# Nanobody swaps against a Planctomycetota acylphosphatase

The target is an acylphosphatase from Planctomycetota.

Target sequence: MNESSEETGRRLRVIYHGRVQGVGFRFTTASLARRYPVVGYVRNVPNGTVELVVEGEAGAVDEFLQAIERTFRGYIHNWDVVELPPGERFERFEIRY

Starting nanobody, numbered sequentially along the chain: QVQLQESGGGLVMTGGSLRLSCAVSGRSILNFTMAWFRQAPGKEREFVSGMRWATGVTYSADSVKDRFTISRDKTKNTVYLQMNSLKPEDTAVYYCAASNSFLTPLGPDQDEYDYWGQGTQVTVSS

The predicted pose of the binder on its target:
């Protein structure tokens, strides 16, 4: 029971390292995002990593991130997370190129 | 080098309150799963409460969920355990623990935690 997570929202940038490009990561992440009330984007970075920016209620973001990690277990070697300040407004979750 | 430093323990009467603190130094803790464990004399170390730092999502053991609250101060890289309505059975050494993994389950598996503090004694007298 997670009552202490009543904060209204989270806005995070996650950088995924590992075998994360060329394995359907962006498509699968966008598909997973449809199951959660989250918005933002996922894109490939030229250095071989994947950038995810996600915004939503804390519990929804947590469940979404766990779904990604579970789906790509064995492919993700490491990841970095930062909290983003207020900024770009998102209306949906999309793949960016 | 990651270091966890607990404070706030002490002697308190039954029904009293304490707040434990765990200050984290050495690196960014945004990826961390944080937890409090406790160990009474002659018993196995047991999970008390945990938190995913980045999202703030928490989980507490059933035995304490109505009395203990885990929280954080993002500006101080510090996790707290607010302990209310303390009972003699809460007497234990309380440990702060951390894992550099978002997938670490919020729960009892102490082998999932990479970093541990030295512990702080909490004693609840009758």

The structures and outcomes described here all come from computer prediction, and none has been checked by experiment.

## V57P

Val57, in the binder's CDR2 loop, rests against Asp62 on a target helix. Introduced into this binder, proline is a predicted setback for binding, and the starting sequence remains the working design.

The mutant has no reliably modelled pose, so its contacts are unknown. Proline restricts the backbone and removes its amide hydrogen, and this stretch of CDR2 may need valine's particular shape and greasy surface.

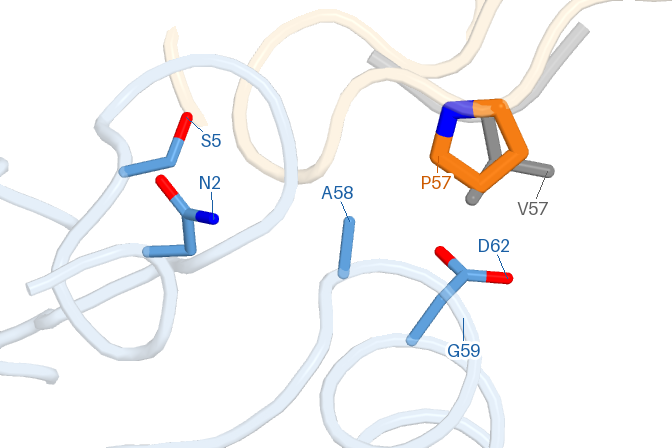
The V57P swap near target Ala58, Gly59 and Asp62, with the old side chain in gray, the new one in orange and target residues in blue. Only one of the repeated predictions is pictured each time, with dashes for its possible hydrogen bonds; a bond that most other predictions lack is treated as absent in the text.

## F102K

In CDR3, the binder's Phe102 nestles among the target's Asp62, Leu65, Gln66 and Trp79. Bearing the F102K swap, the binder is predicted to bind much less strongly, so Phe102 stays.

No convincing complex emerges. Lysine might look attractive near an aspartate, but Leu65 and Trp79 offer a nonpolar surface that suits a flat ring. Trading that ring for a flexible, charged chain probably removes an anchor.

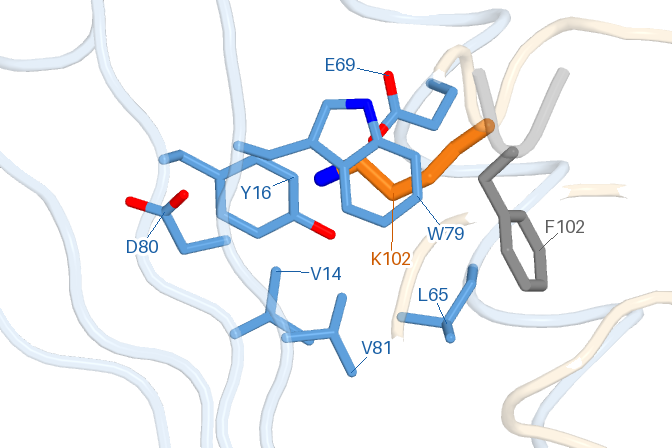
F102K laid onto the earlier design's pose, near target Leu65, Glu69, Trp79 and Val81.

## V57T

This mutant returns to the binder's Val57 and its contact with target Asp62, replacing one methyl group with a hydroxyl. Predicted binding strength seems far lower than for the working design, and valine is retained.

The binder's placement becomes uncertain. Threonine is almost the same shape as valine, which suggests that nonpolar character matters here. Given the proline result, the position may need both that character and an ordinary backbone.

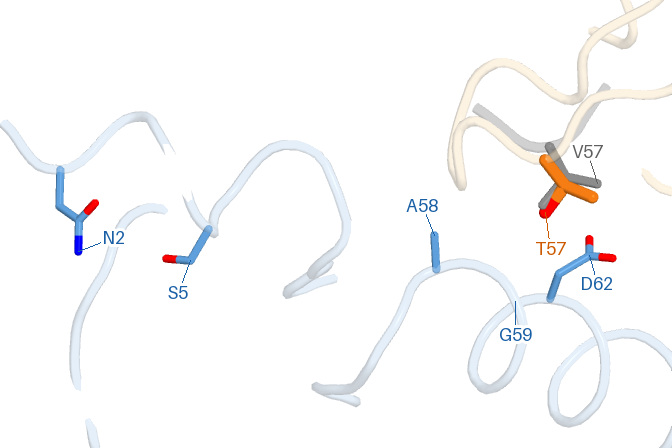
The V57T swap, with target Ala58, Gly59 and Asp62 among the residues drawn.

## T55D

Thr55, in the binder's CDR2, hydrogen-bonds to target Arg10 through its backbone, and it both touches and hydrogen-bonds to target Asp62. The T55D mutant's predicted affinity falls far below the working design's, so the swap is dropped.

There is no dependable pose to inspect. Aspartate would put a negative charge beside Asp62, and it also gives up threonine's methyl group and compact branching. Either could be responsible.

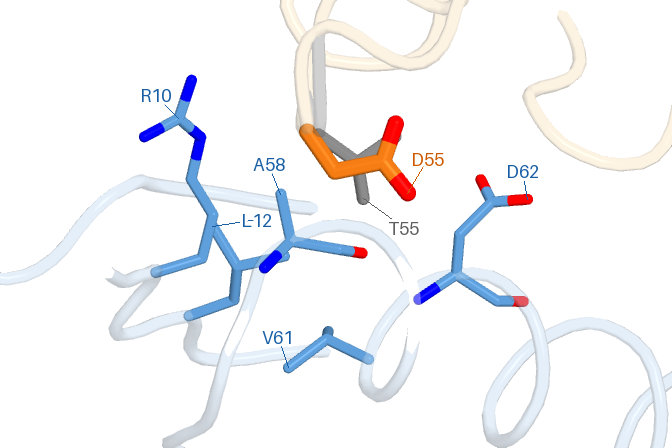
T55D laid onto the earlier design's pose, near target Arg10, Val61 and Asp62.

## P105S

The binder's Pro105 lies in CDR3 and makes no lasting contact with the target. In the prediction, the P105S mutant outperforms the working design at binding, and it takes over that role.

Ser105 makes no lasting contact either, but nearby Leu103 of the binder now leans on target Gln66. Removing proline's constraint may let the loop settle more comfortably against the helix.

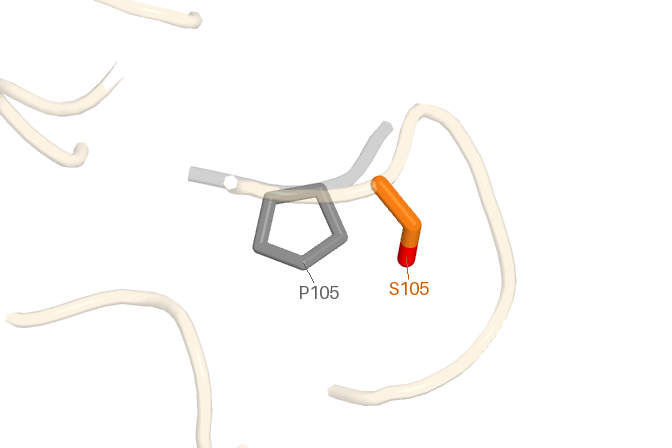
The P105S swap, with no target residue close enough to be drawn.

## T58S

Thr58, in the binder's CDR2, has no consistent partner on the target. Introduced into this binder, T58S is predicted to be a neutral change for binding, and it is not adopted.

The serine only grazes Ser4 and Ser5 near the target's N-terminus. Losing a methyl group at the fringe of the interface seems to matter little in this setting.

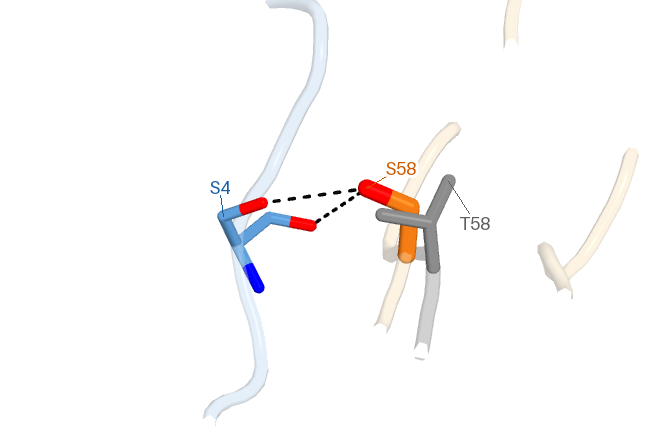
The T58S swap beside target Ser4.

## L103E

The binder's Leu103, in CDR3, lies across Gln66, Glu69 and Arg70 on the target helix. With glutamate in its place, the binder is expected to bind far more weakly, so the working design keeps leucine.

The mutant cannot be placed with confidence. Although those target residues are polar, their side chains have hydrocarbon stems that leucine can cover. Glutamate probably covers them poorly, and repulsion from Glu69 may outweigh any attraction to Arg70.

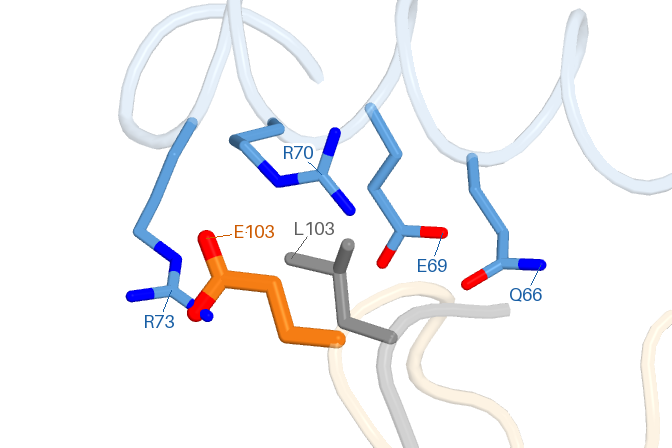
L103E laid onto the earlier design's pose, near target Gln66, Glu69, Arg70 and Arg73.

## W53G

Trp53 is a bulky CDR2 residue of the binder with no stable target contact, and this swap removes its side chain entirely. Computed binding strength seems much higher than for the working design. W53G is carried forward alongside P105S.

Gly53 has no stable contact either, and the changes appear in the binder's CDR1. Arg27 now forms a salt bridge with target Asp80 and hydrogen-bonds to Asn78 and the backbone of Trp79, while the binder's Asn31 gives up its hydrogen bond to that backbone. Less bulk or more flexibility in CDR2 may allow the neighboring loop to line up along the target strand.

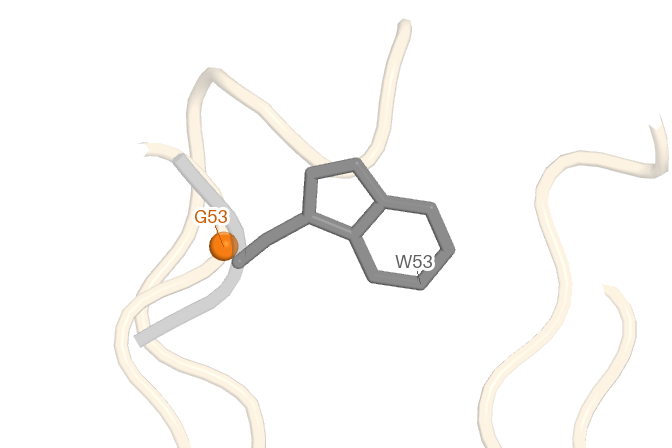
The W53G swap, with no target residue near enough to appear.

## N31L

Asn31, in the binder's CDR1, uses its own backbone to hydrogen-bond to target Trp79 and its side chain to bond to the backbone of Val81. The N31L mutant has lower predicted affinity than the working design and is set aside.

Leucine rests on target Asp80 but makes neither hydrogen bond, and the binder's Arg27 loses its links to Asn78, Trp79 and Asp80. A strand's exposed backbone favors polar partners, so the asparagine amide probably helps hold CDR1 in register.

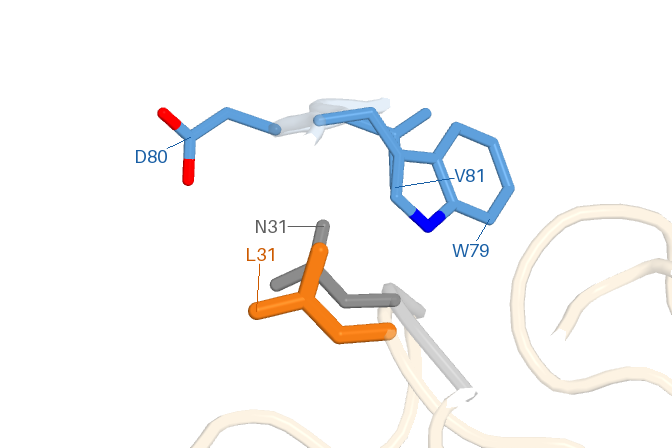
The N31L swap beside target Trp79, Asp80 and Val81.

## T58S with Gly53 in place

The binder's Thr58 still has no regular target contact, but the working design now carries W53G. This time the T58S mutant's modelled binding outperforms the working design's, and Ser58 joins Gly53 and Ser105.

The serine gains no lasting partner, so the contacts do not explain the improvement. The same swap was neutral earlier, which suggests that its effect depends on the rest of CDR2.

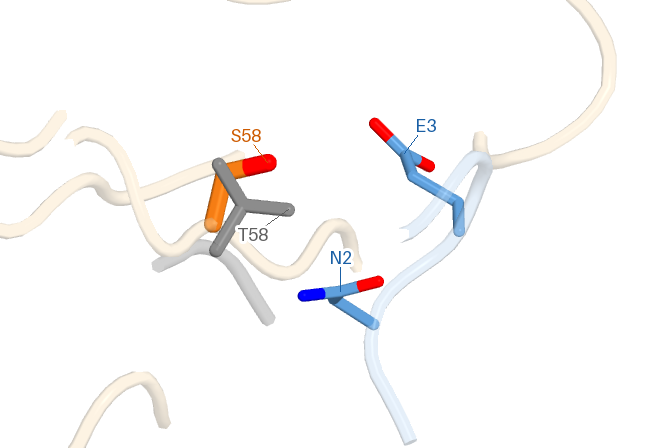
The T58S swap near target Asn2 and Glu3.

## T55V

The binder's Thr55 now sits against target Val61 and Asp62, with a hydrogen bond to Asp62 and a backbone bond to Arg10. Introduced here, valine is computed to be a neutral change for binding, and threonine stays.

Val55 keeps the backbone bond and fits against the target's Arg10, Ala58, Val61 and Asp62. The hydrogen bond to Asp62 disappears, as does one from the backbone of binder Leu103 to target Glu69. Extra packing may offset these losses, implying that a small, branched shape matters more than the hydroxyl.

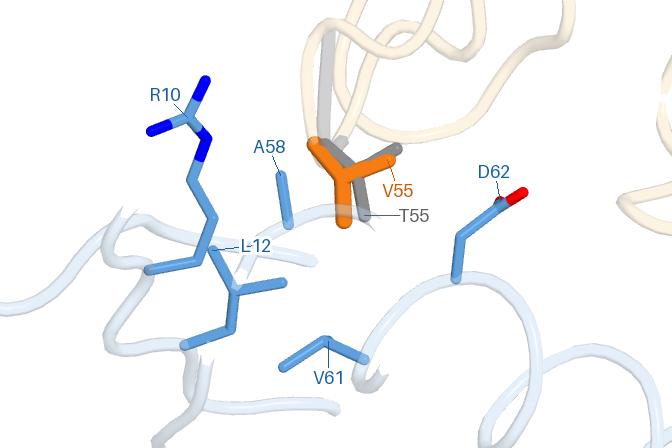
The T55V swap among target Arg10, Ala58, Val61 and Asp62.

## N31G

In the working design, the binder's Asn31 lies against target Trp79 as well as hydrogen-bonding to Trp79 and the Val81 backbone. Bearing N31G, the binder is predicted to bind less strongly, so asparagine remains.

Glycine preserves only the backbone bond to Trp79, and the salt bridge from binder Arg27 to target Asp80 breaks. Both leucine and glycine lose the bond to Val81 and disturb Arg27, which supports an organizing role for the asparagine side chain.

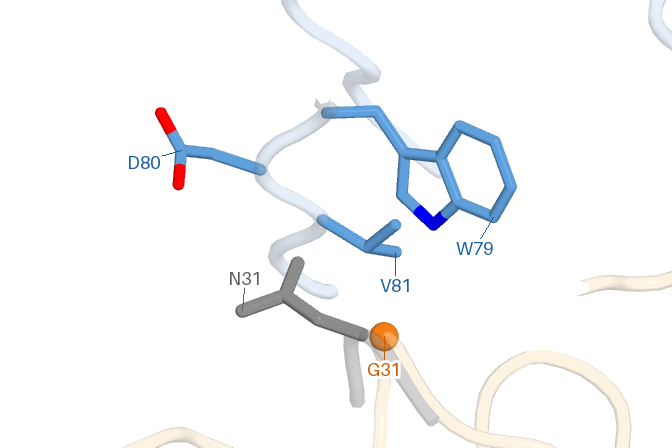
The N31G swap next to target Trp79, Asp80 and Val81.

## T55N

This swap puts a neutral amide in place of the binder's Thr55, which contacts target Arg10, Val61 and Asp62. Predicted binding strength seems far lower than for the working design, and the mutant is discarded.

No trustworthy pose is found. Asparagine is uncharged, so repulsion alone is unlikely to explain the earlier aspartate result. Both residues lack the branching next to the backbone and the methyl surface that threonine and valine share.

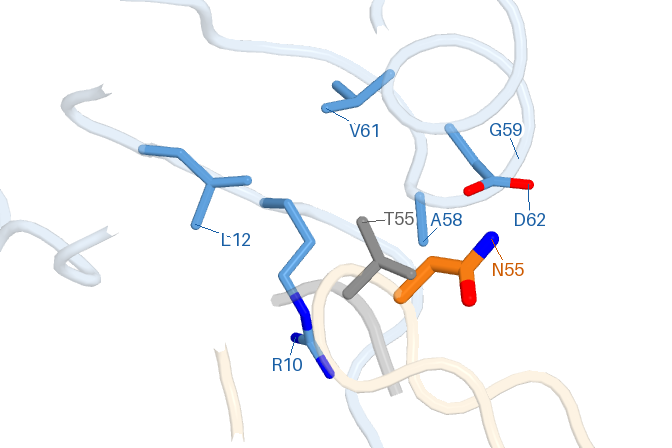
The T55N swap, with target Arg10, Val61 and Asp62 among its neighbors.

## L30F

Leu30, in the binder's CDR1, covers Val81 and Val82 on the target strand. Predicted affinity for the L30F mutant is lower than for the working design, which keeps its leucine.

The ring still touches Val81 but trades Val82 for the target's Leu12 and Glu83, and binder Asn31 no longer lies against target Trp79. The larger side chain may nudge CDR1 out of its preferred fit.

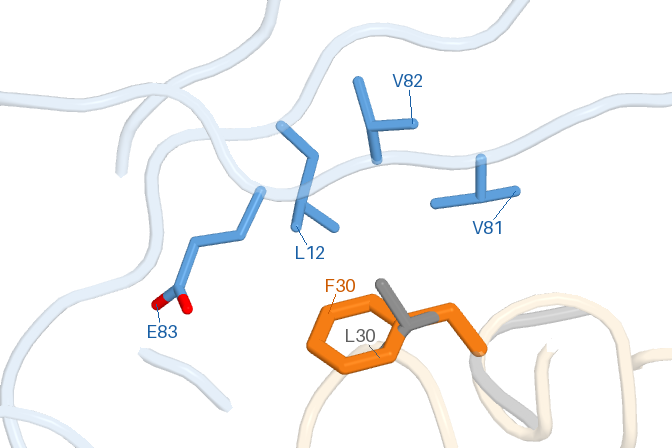
The L30F swap near target Leu12, Val81, Val82 and Glu83.

## S58N

The binder's Ser58 has no persistent contact with the target. The S58N mutant's predicted binding parallels that of the working design, so serine is kept.

Asparagine finds no partner either. The position appears to have room for a somewhat larger polar group, with nothing gained in return.

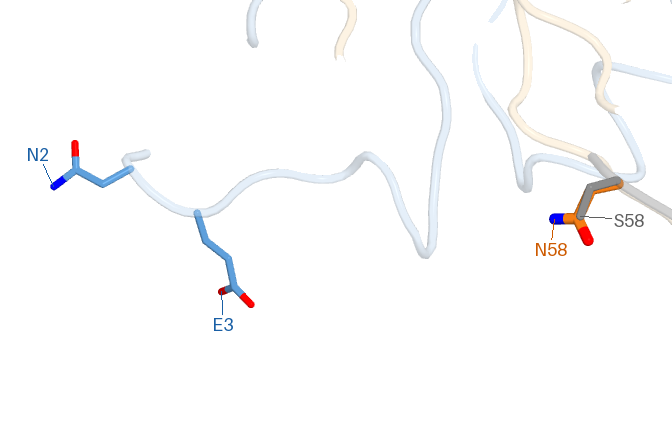
The S58N swap near target Asn2 and Glu3.

## T55M

Here the binder's Thr55, set against target Val61 and Asp62 and bonded to Asp62 and Arg10, becomes a long, flexible methionine. The swap is a predicted setback for binding and is not carried forward.

Met55 keeps the backbone bond to Arg10 and reaches target Leu65 as well as Val61 and Asp62, but loses the hydrogen bond to Asp62. Binder Ala54 adds a backbone bond to Arg10. Since valine manages without the hydroxyl, methionine's length and lack of branching are the likelier problem, despite the added contacts.

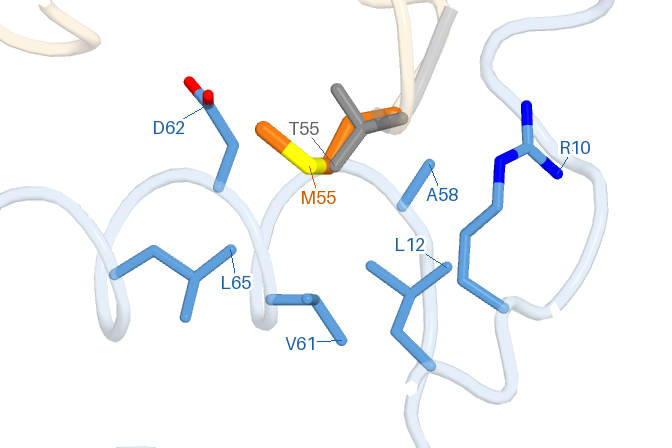
The T55M swap among target Arg10, Val61, Asp62 and Leu65.

## S58D

This mutant adds a negative charge at the binder's Ser58, which has no firm target contact. Bearing S58D, the binder is expected to bind with about the same strength, and the working design is unchanged.

Asp58 comes close to the target's Glu6, a like charge, at no evident cost. That N-terminal stretch may be mobile or exposed enough to soften the repulsion.

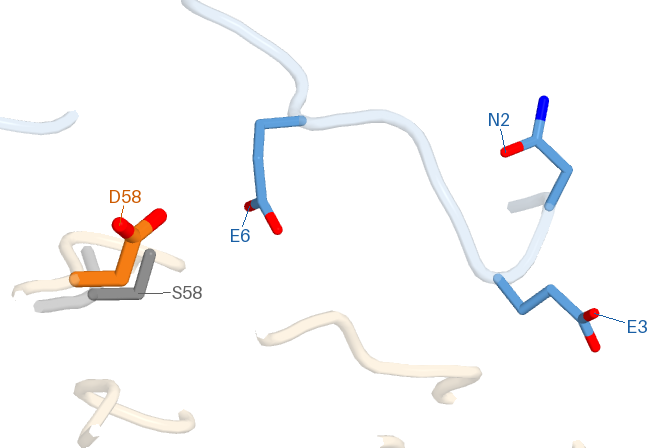
The S58D swap near target Asn2, Glu3 and Glu6.

## D114N

Asp114 sits late in the binder's CDR3 and makes no sustained contact with the target. Modelled binding strength for D114N seems level with the working design, so aspartate stays.

Asn114 is likewise clear of the target. Neutralizing a charge away from the interface appears to have little effect.

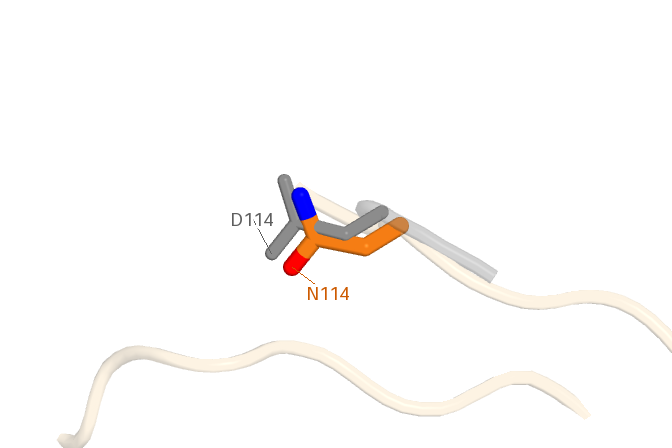
The D114N swap, with no target residue within drawing range.

## S101Y

The binder's Ser101, in CDR3, hydrogen-bonds to target Glu69. The S101Y mutant comes out below the working design in predicted affinity, and serine is retained.

Tyrosine presses against target Glu69 and Trp79, and the whole pose shifts. Binder Arg52 and Lys74 gain packing against target Gln66 and Glu83, respectively. However, the serine's hydrogen bond is gone, binder Asn31 loses its packing on Trp79, Phe102 loses its backbone bond to Glu69, and Leu103 stops resting on Glu69. The ring probably takes up space that the surrounding fit depends on.

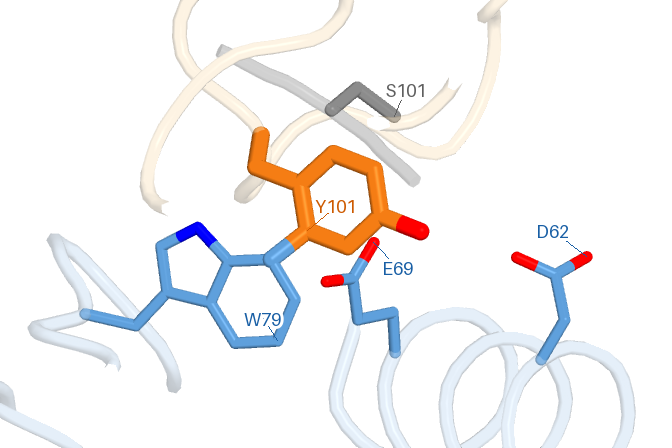
The S101Y swap beside target Asp62, Glu69 and Trp79.

## What this target wants from a binder

The best design carries W53G, T58S and P105S. It is predicted to bind far better than the starting nanobody, with a confidently modelled interface.

Final sequence: QVQLQESGGGLVMTGGSLRLSCAVSGRSILNFTMAWFRQAPGKEREFVSGMRGATGVSYSADSVKDRFTISRDKTKNTVYLQMNSLKPEDTAVYYCAASNSFLTSLGPDQDEYDYWGQGTQVTVSS

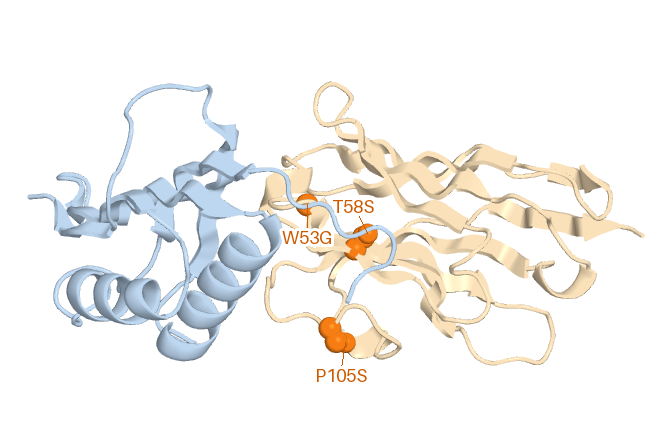
The whole final complex, with the target in pale blue, the binder in pale orange and the side chains that differ from the start as orange spheres.

The predictions favor a binder that grips a target helix and the strand beside it. In CDR3, they favor an aromatic Phe102 against target Leu65 and Trp79, a nonpolar Leu103 across Gln66, Glu69 and Arg70, and a small Ser101 bonded to Glu69. In CDR2, around target Asp62, they favor valine at binder position 57 and a compact, branched threonine or valine at 55.

Along the strand, the preferred CDR1 has Leu30 on target Val81 and Val82, Asn31 bonded to Trp79 and Val81, and Arg27 paired with Asp80. Binder Arg52 and Lys74 add salt bridges to target Asp62 and Glu83, though neither they nor Arg27 were swapped.

The predictions discourage lysine at binder position 102, glutamate at 103, larger rings at 30 and 101, and leucine or glycine at 31. They also go against proline or threonine at 57 and aspartate, asparagine or methionine at 55. Every predicted gain comes from a smaller or less constrained residue with no lasting target contact of its own, so the favored approach is to preserve the contact residues and adjust the loops that present them.